Mutations in a nanobody against an Rrf2 family transcriptional regulator

The target is an Rrf2 family transcriptional regulator from bacteria, and the stretch shown may be one domain of it.

Target sequence: MLSITSQYALRALSHLARQTEGAVLGRDLAESVEIPANYLSKVLLVLRNAGLVDTTRGSGGGYRLRRPADEIRLIDVVELFEEISPGPHASLFEY

Starting nanobody, numbered straight along the chain as shown: QVQLVESGGGLVQPGGSLRLSCVDSRSDLRTSMKNWYRQAPGKERELVAALTIYGRTYYADSVKGRFTISRDNAKNTVYLQMRDLKPEDTAVYYCNLIDVPTLEMGPWGQGTQVTVSS

Folding the sequences together gives this model.
Amino acid sequence: MLSITSQYALRALSHLARQTEGAVLGRDLAESVEIPANYLSKVLLVLRNAGLVDTTRGSGGGYRLRRPADEIRLIDVVELFEEISPGPHASLFEY
Amino acid sequence: QVQLVESGGGLVQPGGSLRLSCVDSRSDLRTSMKNWYRQAPGKERELVAALTIYGRTYYADSVKGRFTISRDNAKNTVYLQMRDLKPEDTAVYYCNLIDVPTLEMGPWGQGTQVTVSS
């Protein structure tokens, strides 16, 4: 089961994928996908730093996909928010 | 109290190299997204490089192929290796960690100055 954060990230990215023109304001995105605005802004920061979303220049300050939606894989998103080894098991195996 | 310290900056000629370090002895790098930013005078702070908890890297277009972000978890240290430096790379460089479980941004350090000038 994906974490709530990963599910929120995927929901936001899916909404952006449906927008073929212009950027979406963060407030409007939060409302559309029913995610608290402050929490979504934290999720979007991680997505931006990972090169999955971009911000527009000029007025509006919105978000849009940086890459075509069909080039974004589930693992590209999940890896940002899910801890995968090397946790306790990785320590035991000494990577 | 969490303290984050950047180091390794300096004055270098165009084409030169520097390696920046970022130490936060109280953070667990394994659970944090590691980021390097820079800010030139009169400009906004911009992302330079990011390293995910899974080990994938992302770079600003202006530095791709020249900069490399890495980490040493045992030393709790994040690095930014900068090669082929250009005058436009002149800035104060900042390291910042985002704790993935909480999505909280960690504190900013004082930064380390990089100056590229002949």
């Amino acid at each position: 089961m994906l974490s709530i954060t990963s599910q929120y990230a995927l929901r936001a990215l899916s909404h952006l994928a449906r927008q073929t023109e212009g950027a979406v304001l963060g407030r409007d995105l939060a409302e559309s996908v029913e995610i608290p605005a402050n929490y979504l802004s934290k999720v979007l920061l991680v997505l931006r730093n990972a090169g999955l979303v971009d911000t527009t220049r000029g007025s509006g300050g919105g978000y849009r996909l940086r890459r075509p939606a069909d080039e974004i894989r589930l693992i590209d998103v999940v890896e940002l928010f899910e801890e995968i080894s090397p946790g306790p098991h990785a320590s035991l195996f000494e990577y | 109290q969490v303290q984050l310290v950047e180091s390794g900056g300096g004055l270098v000629q165009p084409g030169g190299s520097l390696r920046l370090s970022c130490v936060d002895s109280r953070s667990d790098l394994r659970t944090s997204m590691k980021n390097w930013y820079r800010q030139a005078p009169g400009k906004e702070r911009e992302l330079v490089a990011a390293l995910t908890i899974y080990g994938r890297t992302y770079y600003a277009d202006s530095v791709k192929g020249r900069f490399t972000i890495s980490r040493d978890n045992a030393k709790n240290t994040v690095y930014l290796q900068m090669r082929d430096l250009k005058p436009e790379d002149t800035a104060v460089y900042y390291c910042n960690l985002i704790d993935v479980p909480t999505l909280e941004m960690g504190p900013w350090g004082q930064g380390t100055q990089v100056t590229v000038s002949s």

Every structure and every outcome below was computed, so a change in binding here is a forecast and not a laboratory result.

Round 1. The reference, meaning the best design so far, was at first the starting nanobody. The mutation was Leu103 to Phe, in CDR3, the third of the nanobody's three variable loops. Leu103 lay against the target's Tyr39, Lys42, Val43 and Phe81. The predicted affinity class for Leu103 to Phe was compromised, and by a wide margin. Phe103 kept all four neighbors and added the target's Thr5 and Val46, but the binder's Ile98 lost its own contact with Val46. The larger aromatic ring probably took up room that Ile98 had been using, so more contacts at one position did not mean a better interface overall.

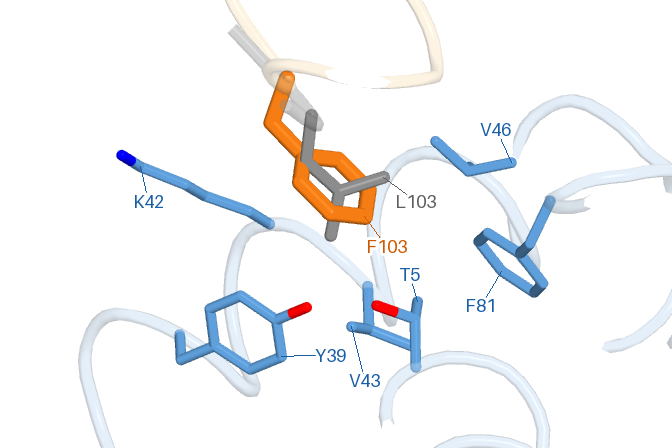
Leu103 to Phe, with the old side chain in gray, the new one in orange, and the target's Thr5, Tyr39, Lys42, Val43, Val46 and Phe81 in blue. Throughout, dashed lines are the polar contacts of just the one model drawn; a bond that most other predictions lack is treated as absent in the text.

Round 2. The reference was still the starting nanobody, and the mutation was Ile98 to Ser, also in CDR3. Ile98 sat against the target's Leu45 and Val46, two nonpolar residues on a helix. Against the target, the Ile98 to Ser form was predicted to perform far worse than the reference. The model did not settle on a placement that could be trusted, so Ser98's contacts cannot be read. A likely reason is that serine, small and polar, offers little to a nonpolar surface that isoleucine had covered.

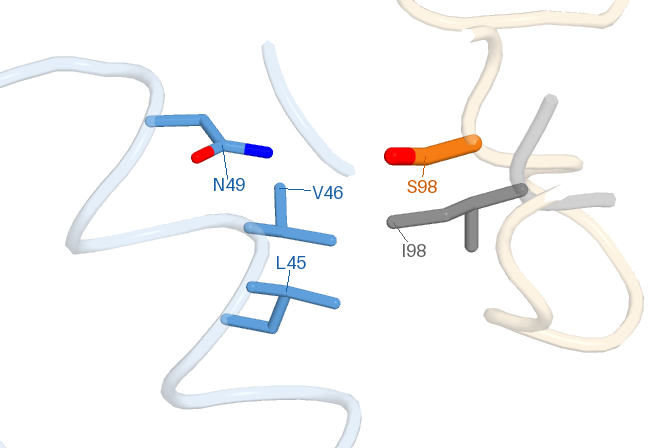
Ile98 to Ser, shown with the target's Leu45, Val46 and Asn49.

Round 3. The mutation was Tyr54 to Ala, in CDR2, the second variable loop. Tyr54 rested on the target's Glu79 and Ile84. Tyr54 to Ala was predicted to yield a binder that, compared to the reference, gripped the target more firmly. Ala54 still touched Glu79 but no longer reached Ile84, and elsewhere the binder's Glu44 formed a salt bridge with the target's Arg57. The lost contact does not account for a gain. The new salt bridge may have helped, and the bulky ring may have been of little use beside a charged glutamate. This design, with Ala54, became the reference.

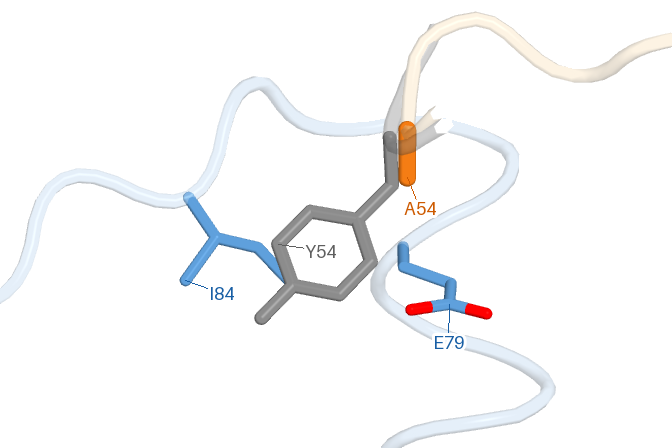
Tyr54 to Ala, shown with the target's Glu79 and Ile84.

Round 4. On the Ala54 reference, the mutation was Met105 to Arg, near the end of CDR3. Met105 made only marginal contact with the target's Leu45. The predicted affinity class for Met105 to Arg was unaltered. Arg105 was just as marginal, grazing the same leucine. Since neither side chain was much involved with the target, even a change from nonpolar to positively charged probably had little to act on. The reference stayed as it was.

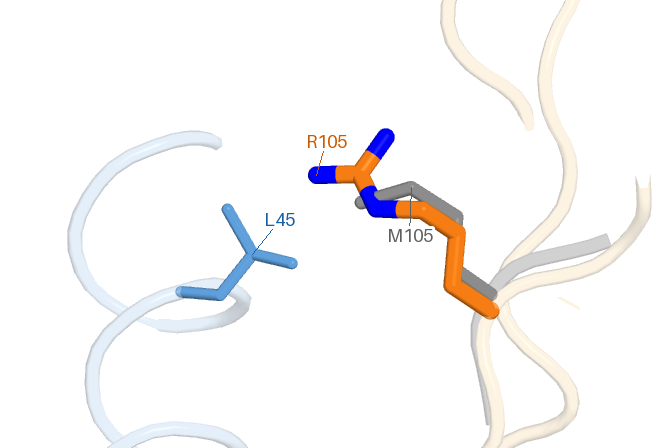
Met105 to Arg, shown with the target's Leu45.

Round 5. The mutation was Val100 to Asp, in the middle of CDR3. Val100 lay against the target's Phe81, an aromatic residue. Against the target, the Val100 to Asp form was predicted to perform far worse than the reference. No reliable placement of the variant came out of the model, so there are no new contacts to describe. The probable cause is the negative charge: aspartate holds water tightly and is a poor partner for an aromatic ring. The Ala54 design remained the reference.

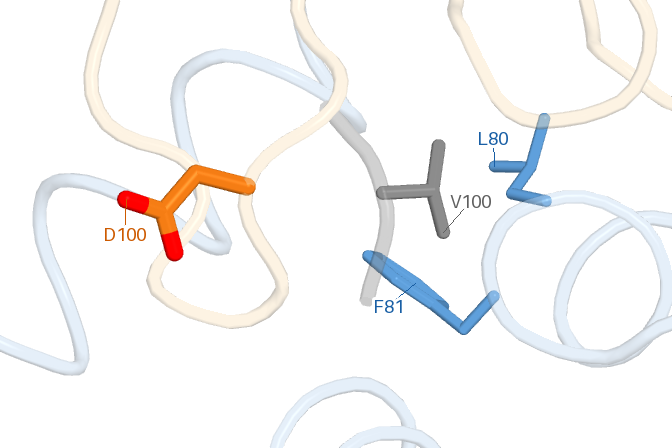
Val100 to Asp, laid onto the earlier design's pose, with the target's Leu80 and Phe81.

Round 6. The mutation was Ala50 to Asn, at the start of CDR2. The binder's Ala50 touched the target's Asn49. Ala50 to Asn was predicted to yield a binder that, compared to the reference, gripped the target just as firmly. Asn50 kept the contact with Asn49. Around it, the binder's Met33 lost its contacts with the target's Asn49 and Ala50, while the binder's Tyr58 gained contact with Gly51 and a hydrogen bond to Arg66. These losses and gains may have roughly canceled. The reference did not change.

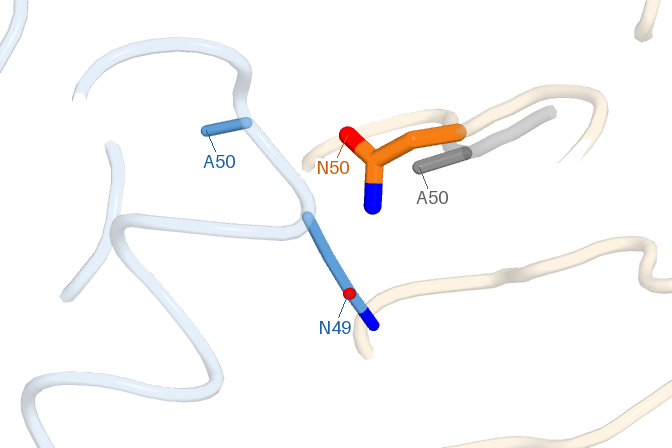
Ala50 to Asn in the binder, shown with the target's Asn49 and Ala50.

Round 7. The mutation was Leu103 to Phe again, this time on the reference carrying Ala54. Leu103 still lay against the target's Tyr39, Lys42, Val43 and Phe81. The predicted affinity class for Leu103 to Phe was once more heavily compromised. Phe103 again added Thr5 and Val46, and Ile98 again lost Val46. This time the binder's Glu104 also lost its salt bridge with the target's Lys42. The same inference holds as before: the bigger ring seems to gain its contacts at its neighbors' expense, and the smaller residue at position 54 did not change that. The reference was kept.

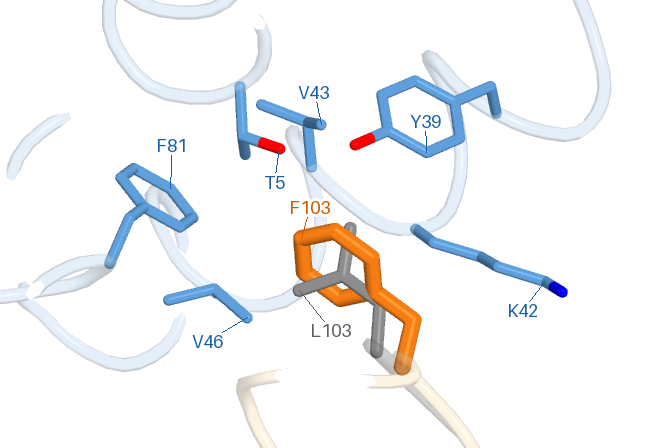
Leu103 to Phe on the Ala54 design, shown with the target's Thr5, Tyr39, Lys42, Val43, Val46 and Phe81.

Round 8. The mutation was Val100 to Trp. Val100 touched the target's Phe81. Against the target, the Val100 to Trp form was predicted to perform far worse than the reference. Trp100 held on to Phe81 and spread onto Glu82 and Glu83, and the binder's Met105 picked up Leu45. In exchange, Leu103 lost Tyr39 and Glu44 lost its salt bridge with Arg57. Tryptophan is nonpolar enough for Phe81, so its size is the likelier problem, with part of its surface now set against two acidic residues. The reference stood.

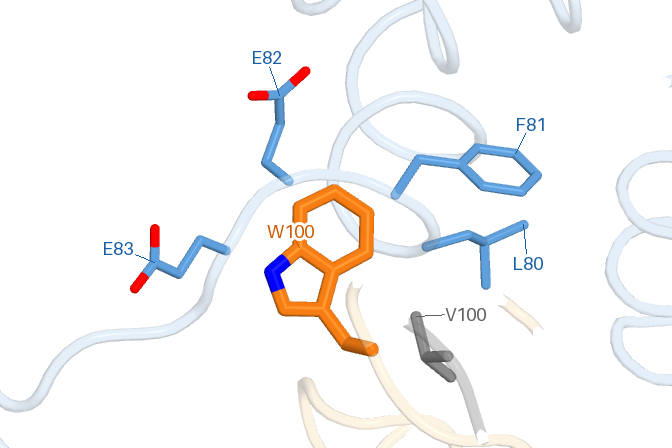
Val100 to Trp, shown with the target's Leu80, Phe81, Glu82 and Glu83.

Round 9. The mutation was Met33 to Leu, in CDR1, the first variable loop. Met33 touched the target's Val46, Asn49 and Ala50. Met33 to Leu was predicted to yield a binder that, compared to the reference, gripped the target far less firmly. Leu33 kept only Val46, and Ile98 lost its contact with that same valine. Both side chains are nonpolar, so polarity is not the explanation. The longer, unbranched methionine probably reached places that leucine could not. The Ala54 design remained the reference.

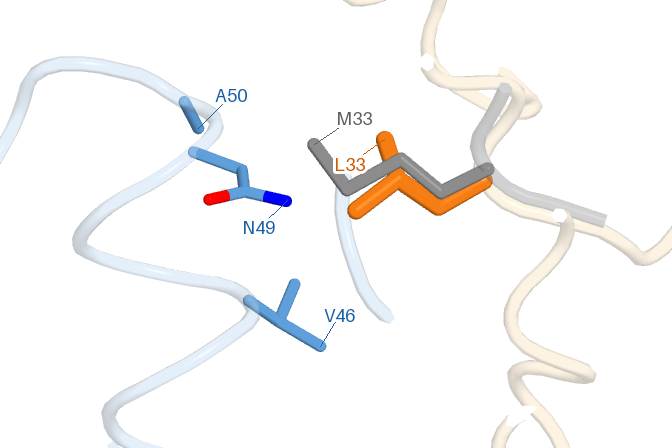
Met33 to Leu, shown with the target's Val46, Asn49 and Ala50.

Round 10. The mutation was Ala50 to Leu, at the CDR2 position that had earlier been changed to Asn. The binder's Ala50 touched the target's Asn49. The predicted affinity class for Ala50 to Leu was severely compromised. Leu50 contacted both Asn49 and the target's Ala50, yet three neighbors lost out: Met33 its contact with the target's Ala50, Asn35 its hydrogen bond to Asn49, and Ile98 its contact with Val46. Leucine is bulkier than either alanine or asparagine, and that extra bulk probably disturbed the surrounding side chains. The reference was unchanged.

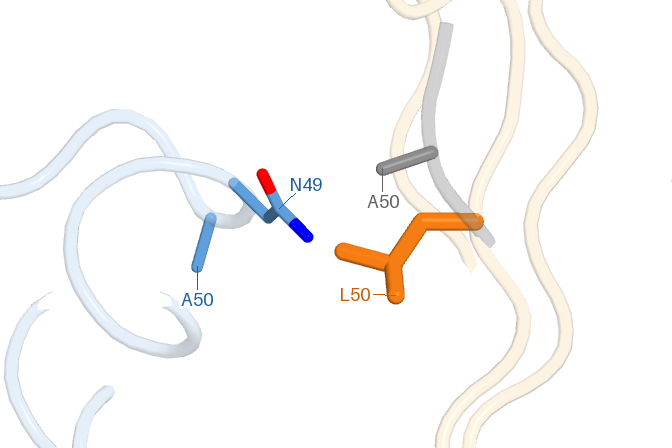
Ala50 to Leu in the binder, shown with the target's Asn49 and Ala50.

Round 11. The mutation was Ile98 to Trp. Ile98 sat against the target's Leu45 and Val46. Against the target, the Ile98 to Trp form was predicted to perform far worse than the reference. As with serine here, the model gave no dependable placement, so the contacts cannot explain the result. Tryptophan is largely nonpolar but much larger than isoleucine, which suggests that this spot is demanding about size as well as polarity. The reference carried on.

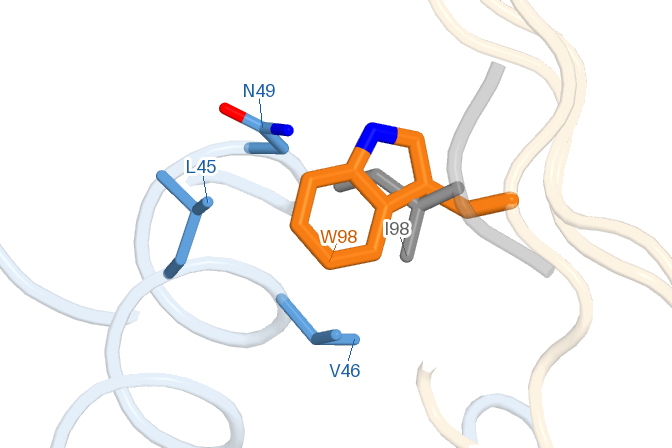
Ile98 to Trp, shown with the target's Leu45, Val46 and Asn49.

Round 12. The mutation was Ile53 to Ala, in CDR2. Ile53 lay against the target's Leu80 and Glu82. Ile53 to Ala was predicted to yield a binder that, compared to the reference, gripped the target less firmly. Ala53 had no lasting contact with the target at all. The short side chain probably gave up the nonpolar contact with Leu80 and put nothing in its place. The Ala54 design was still the reference.

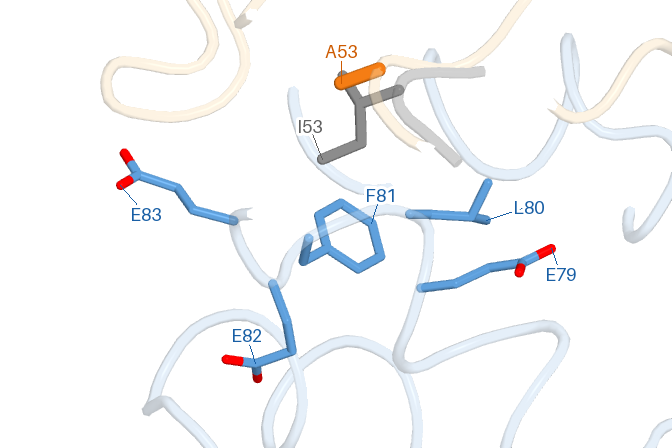
Ile53 to Ala, shown with the target's Glu79, Leu80, Phe81, Glu82 and Glu83.

Round 13. The mutation was Tyr58 to Asn, toward the end of CDR2. Tyr58 touched the target's Ala50. The predicted affinity class for Tyr58 to Asn was improved. Asn58 still touched Ala50, and its side chain also formed a hydrogen bond to the backbone of the target's Asn49. Leu103 lost its contact with Val43, apparently a tolerable cost. The new hydrogen bond is the likeliest source of the gain, since asparagine is small and polar enough to make one while staying close. The design with both Ala54 and Asn58 became the reference.

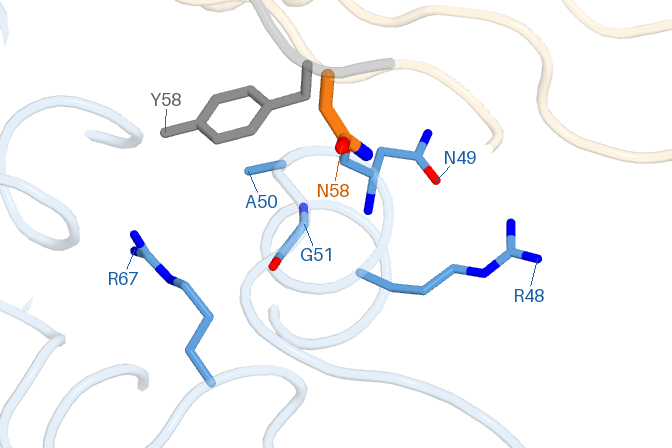
Tyr58 to Asn, shown with the target's Arg48, Asn49, Ala50, Gly51 and Arg67.

Round 14. On this new reference, the mutation was Met33 to Asp. Met33 touched the target's Val46, Asn49 and Ala50. Against the target, the Met33 to Asp form was predicted to perform far worse than the reference. The whole binder shifted in the model. Asp33 just grazed Val46, Ile53 lost Leu80, and Ile98 lost Val46. A negative charge is poorly suited to a place where a nonpolar side chain had been buried against valine and alanine. The Ala54 and Asn58 design stayed as the reference.

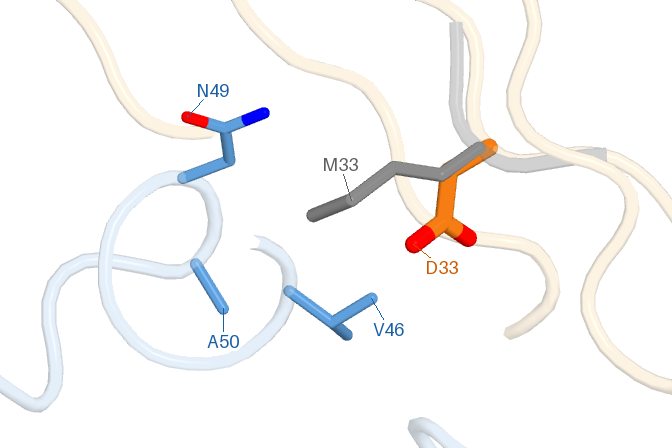
Met33 to Asp, shown with the target's Val46, Asn49 and Ala50.

Round 15. The mutation was Arg56 to His, in CDR2. Arg56 touched the target's Glu79 and formed a salt bridge with it, but it also sat close to the target's Arg73, which carries the same charge. Arg56 to His was predicted to yield a binder that, compared to the reference, gripped the target just as firmly. His56 still touched Glu79 and replaced the salt bridge with a hydrogen bond. Losing the salt bridge may have been offset by relief from the crowding of like charges. The reference was retained.

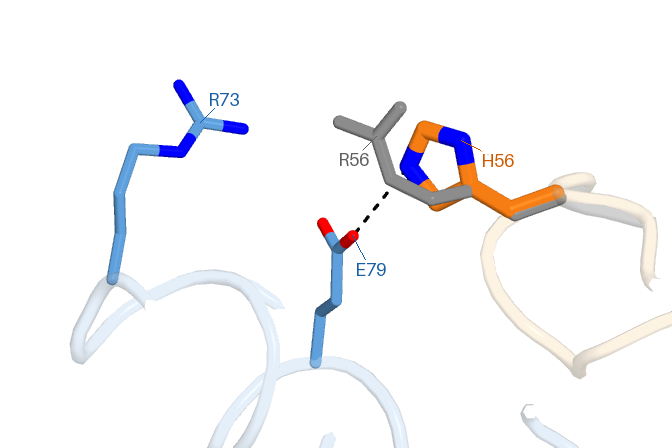
Arg56 to His, shown with the target's Arg73 and Glu79.

Round 16. The mutation was Ala54 to Leu, at the position that had begun as tyrosine. Ala54 touched the target's Glu79. The predicted affinity class for Ala54 to Leu was compromised. Leu54 touched Glu79 and nothing new, while the neighboring Ile53 lost its contact with Leu80. A larger nonpolar side chain probably has little to gain beside a charged glutamate, and here it may have disturbed a more useful neighbor. The reference kept Ala54.

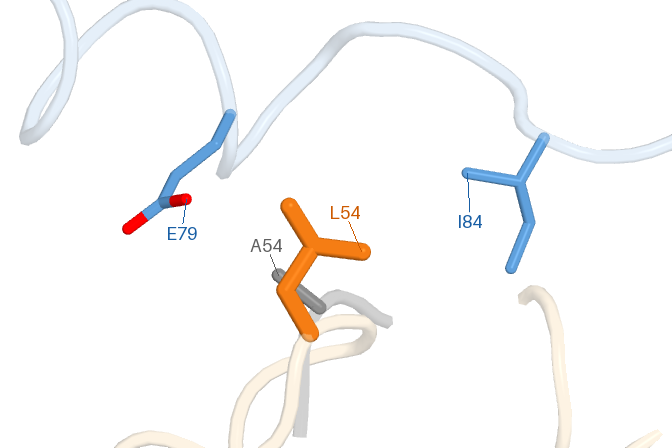
Ala54 to Leu, shown with the target's Glu79 and Ile84.

Round 17. The mutation was Ala50 to His. The binder's Ala50 touched the target's Asn49. Against the target, the Ala50 to His form was predicted to perform far worse than the reference. His50 touched both Asn49 and the target's Ala50, and Leu103 regained Val43. Against that, Met33 lost the target's Ala50 and Ile98 lost Val46, the same two losses seen with leucine here. Histidine is polar and leucine is not, so bulk is the likelier common fault. The reference was unchanged.

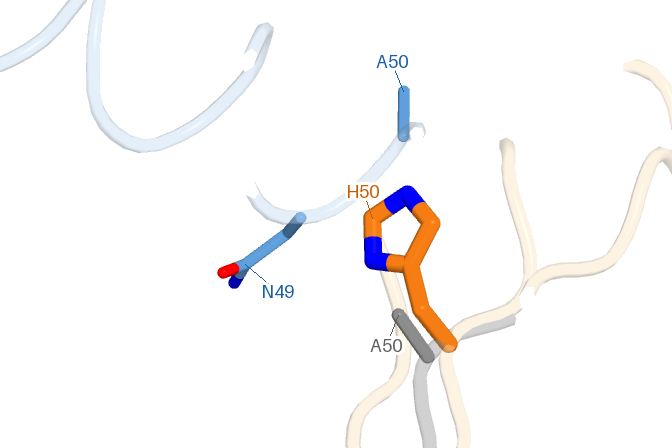
Ala50 to His in the binder, shown with the target's Asn49 and Ala50.

Round 18. The mutation was Val100 to Ile. Val100 touched the target's Phe81. Val100 to Ile was predicted to yield a binder that, compared to the reference, gripped the target just as firmly. Ile100 kept Phe81 and added Val46. Isoleucine is nonpolar and only slightly larger than valine, which probably explains why it was accepted, although the extra contact brought no predicted gain. The reference stayed in place.

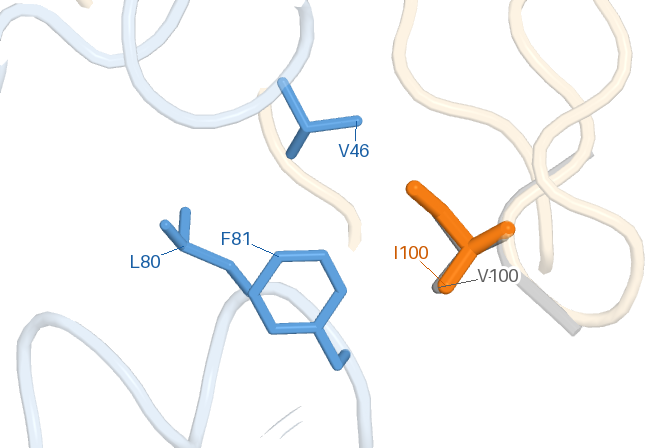
Val100 to Ile, shown with the target's Val46, Leu80 and Phe81.

Round 19. The mutation was Arg30 to Met, in CDR1. Arg30 made only slight contact with the target's Glu83. The predicted affinity class for Arg30 to Met was unaltered. Met30 had no lasting contact with the target. Arginine and glutamate carry opposite charges, but the contact was probably too slight for its loss to matter. The reference was not replaced.

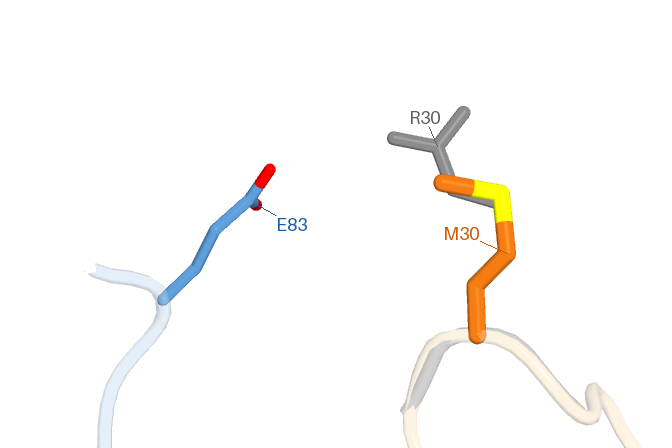
Arg30 to Met, shown with the target's Glu83.

The best design overall was therefore the one from round 13, which differs from the starting nanobody by Tyr54 to Ala and Tyr58 to Asn. It was predicted to bind far better than the start, and its modelled interface was a confident one.

Final nanobody: QVQLVESGGGLVQPGGSLRLSCVDSRSDLRTSMKNWYRQAPGKERELVAALTIAGRTNYADSVKGRFTISRDNAKNTVYLQMRDLKPEDTAVYYCNLIDVPTLEMGPWGQGTQVTVSS

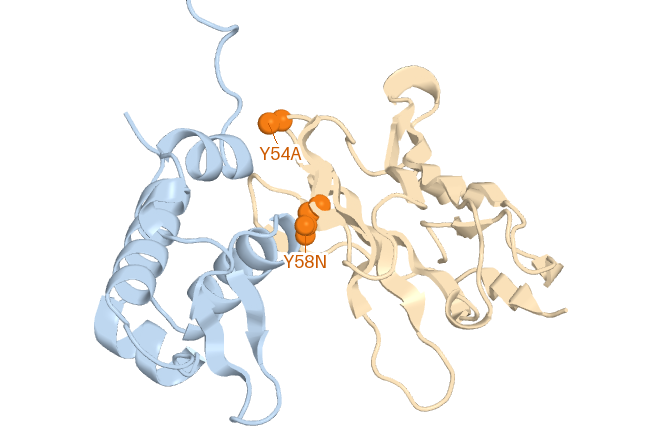
The whole final complex, with the target in pale blue, the binder in pale orange, and the changed side chains, Ala54 and Asn58, as orange spheres.

What this target wants from a binder

The predictions favor a snug nonpolar core set against the target's Leu45, Val46, Leu80 and Phe81, with polar and charged partners around it. In the core, they favor isoleucine at position 98, where both a small polar residue and a very large one failed, and methionine at 33, where neither leucine nor aspartate would do. They favor leucine over phenylalanine at 103, and a mid-sized nonpolar residue at 100, where valine and isoleucine were equivalent but aspartate and tryptophan were not. Isoleucine at 53 was preferred to alanine.

In CDR2, position 50 should stay small: alanine and asparagine were equivalent, while leucine and histidine were much worse. Alanine was preferred at 54 over both tyrosine and leucine. Asparagine was preferred to tyrosine at 58, probably for its hydrogen bond to the target's Asn49, though no other residue was tried there. Near the target's Glu79, arginine and histidine served equally well at 56. Positions 30 and 105, at the margin of the contact, each accepted the one change tried.

The main thing to avoid is judging a mutation by its own contacts alone. Phenylalanine at 103 and leucine or histidine at 50 all touched more of the target, yet each cost Ile98 its contact with Val46, and each was predicted to be far worse. That loss also accompanied both failures at 33, so it is a useful warning sign, though not a proven cause. Asn35, Asp61 and Glu104 make polar or charged contacts in the final model that look worth keeping, but none of the three was itself mutated, so their importance remains a guess.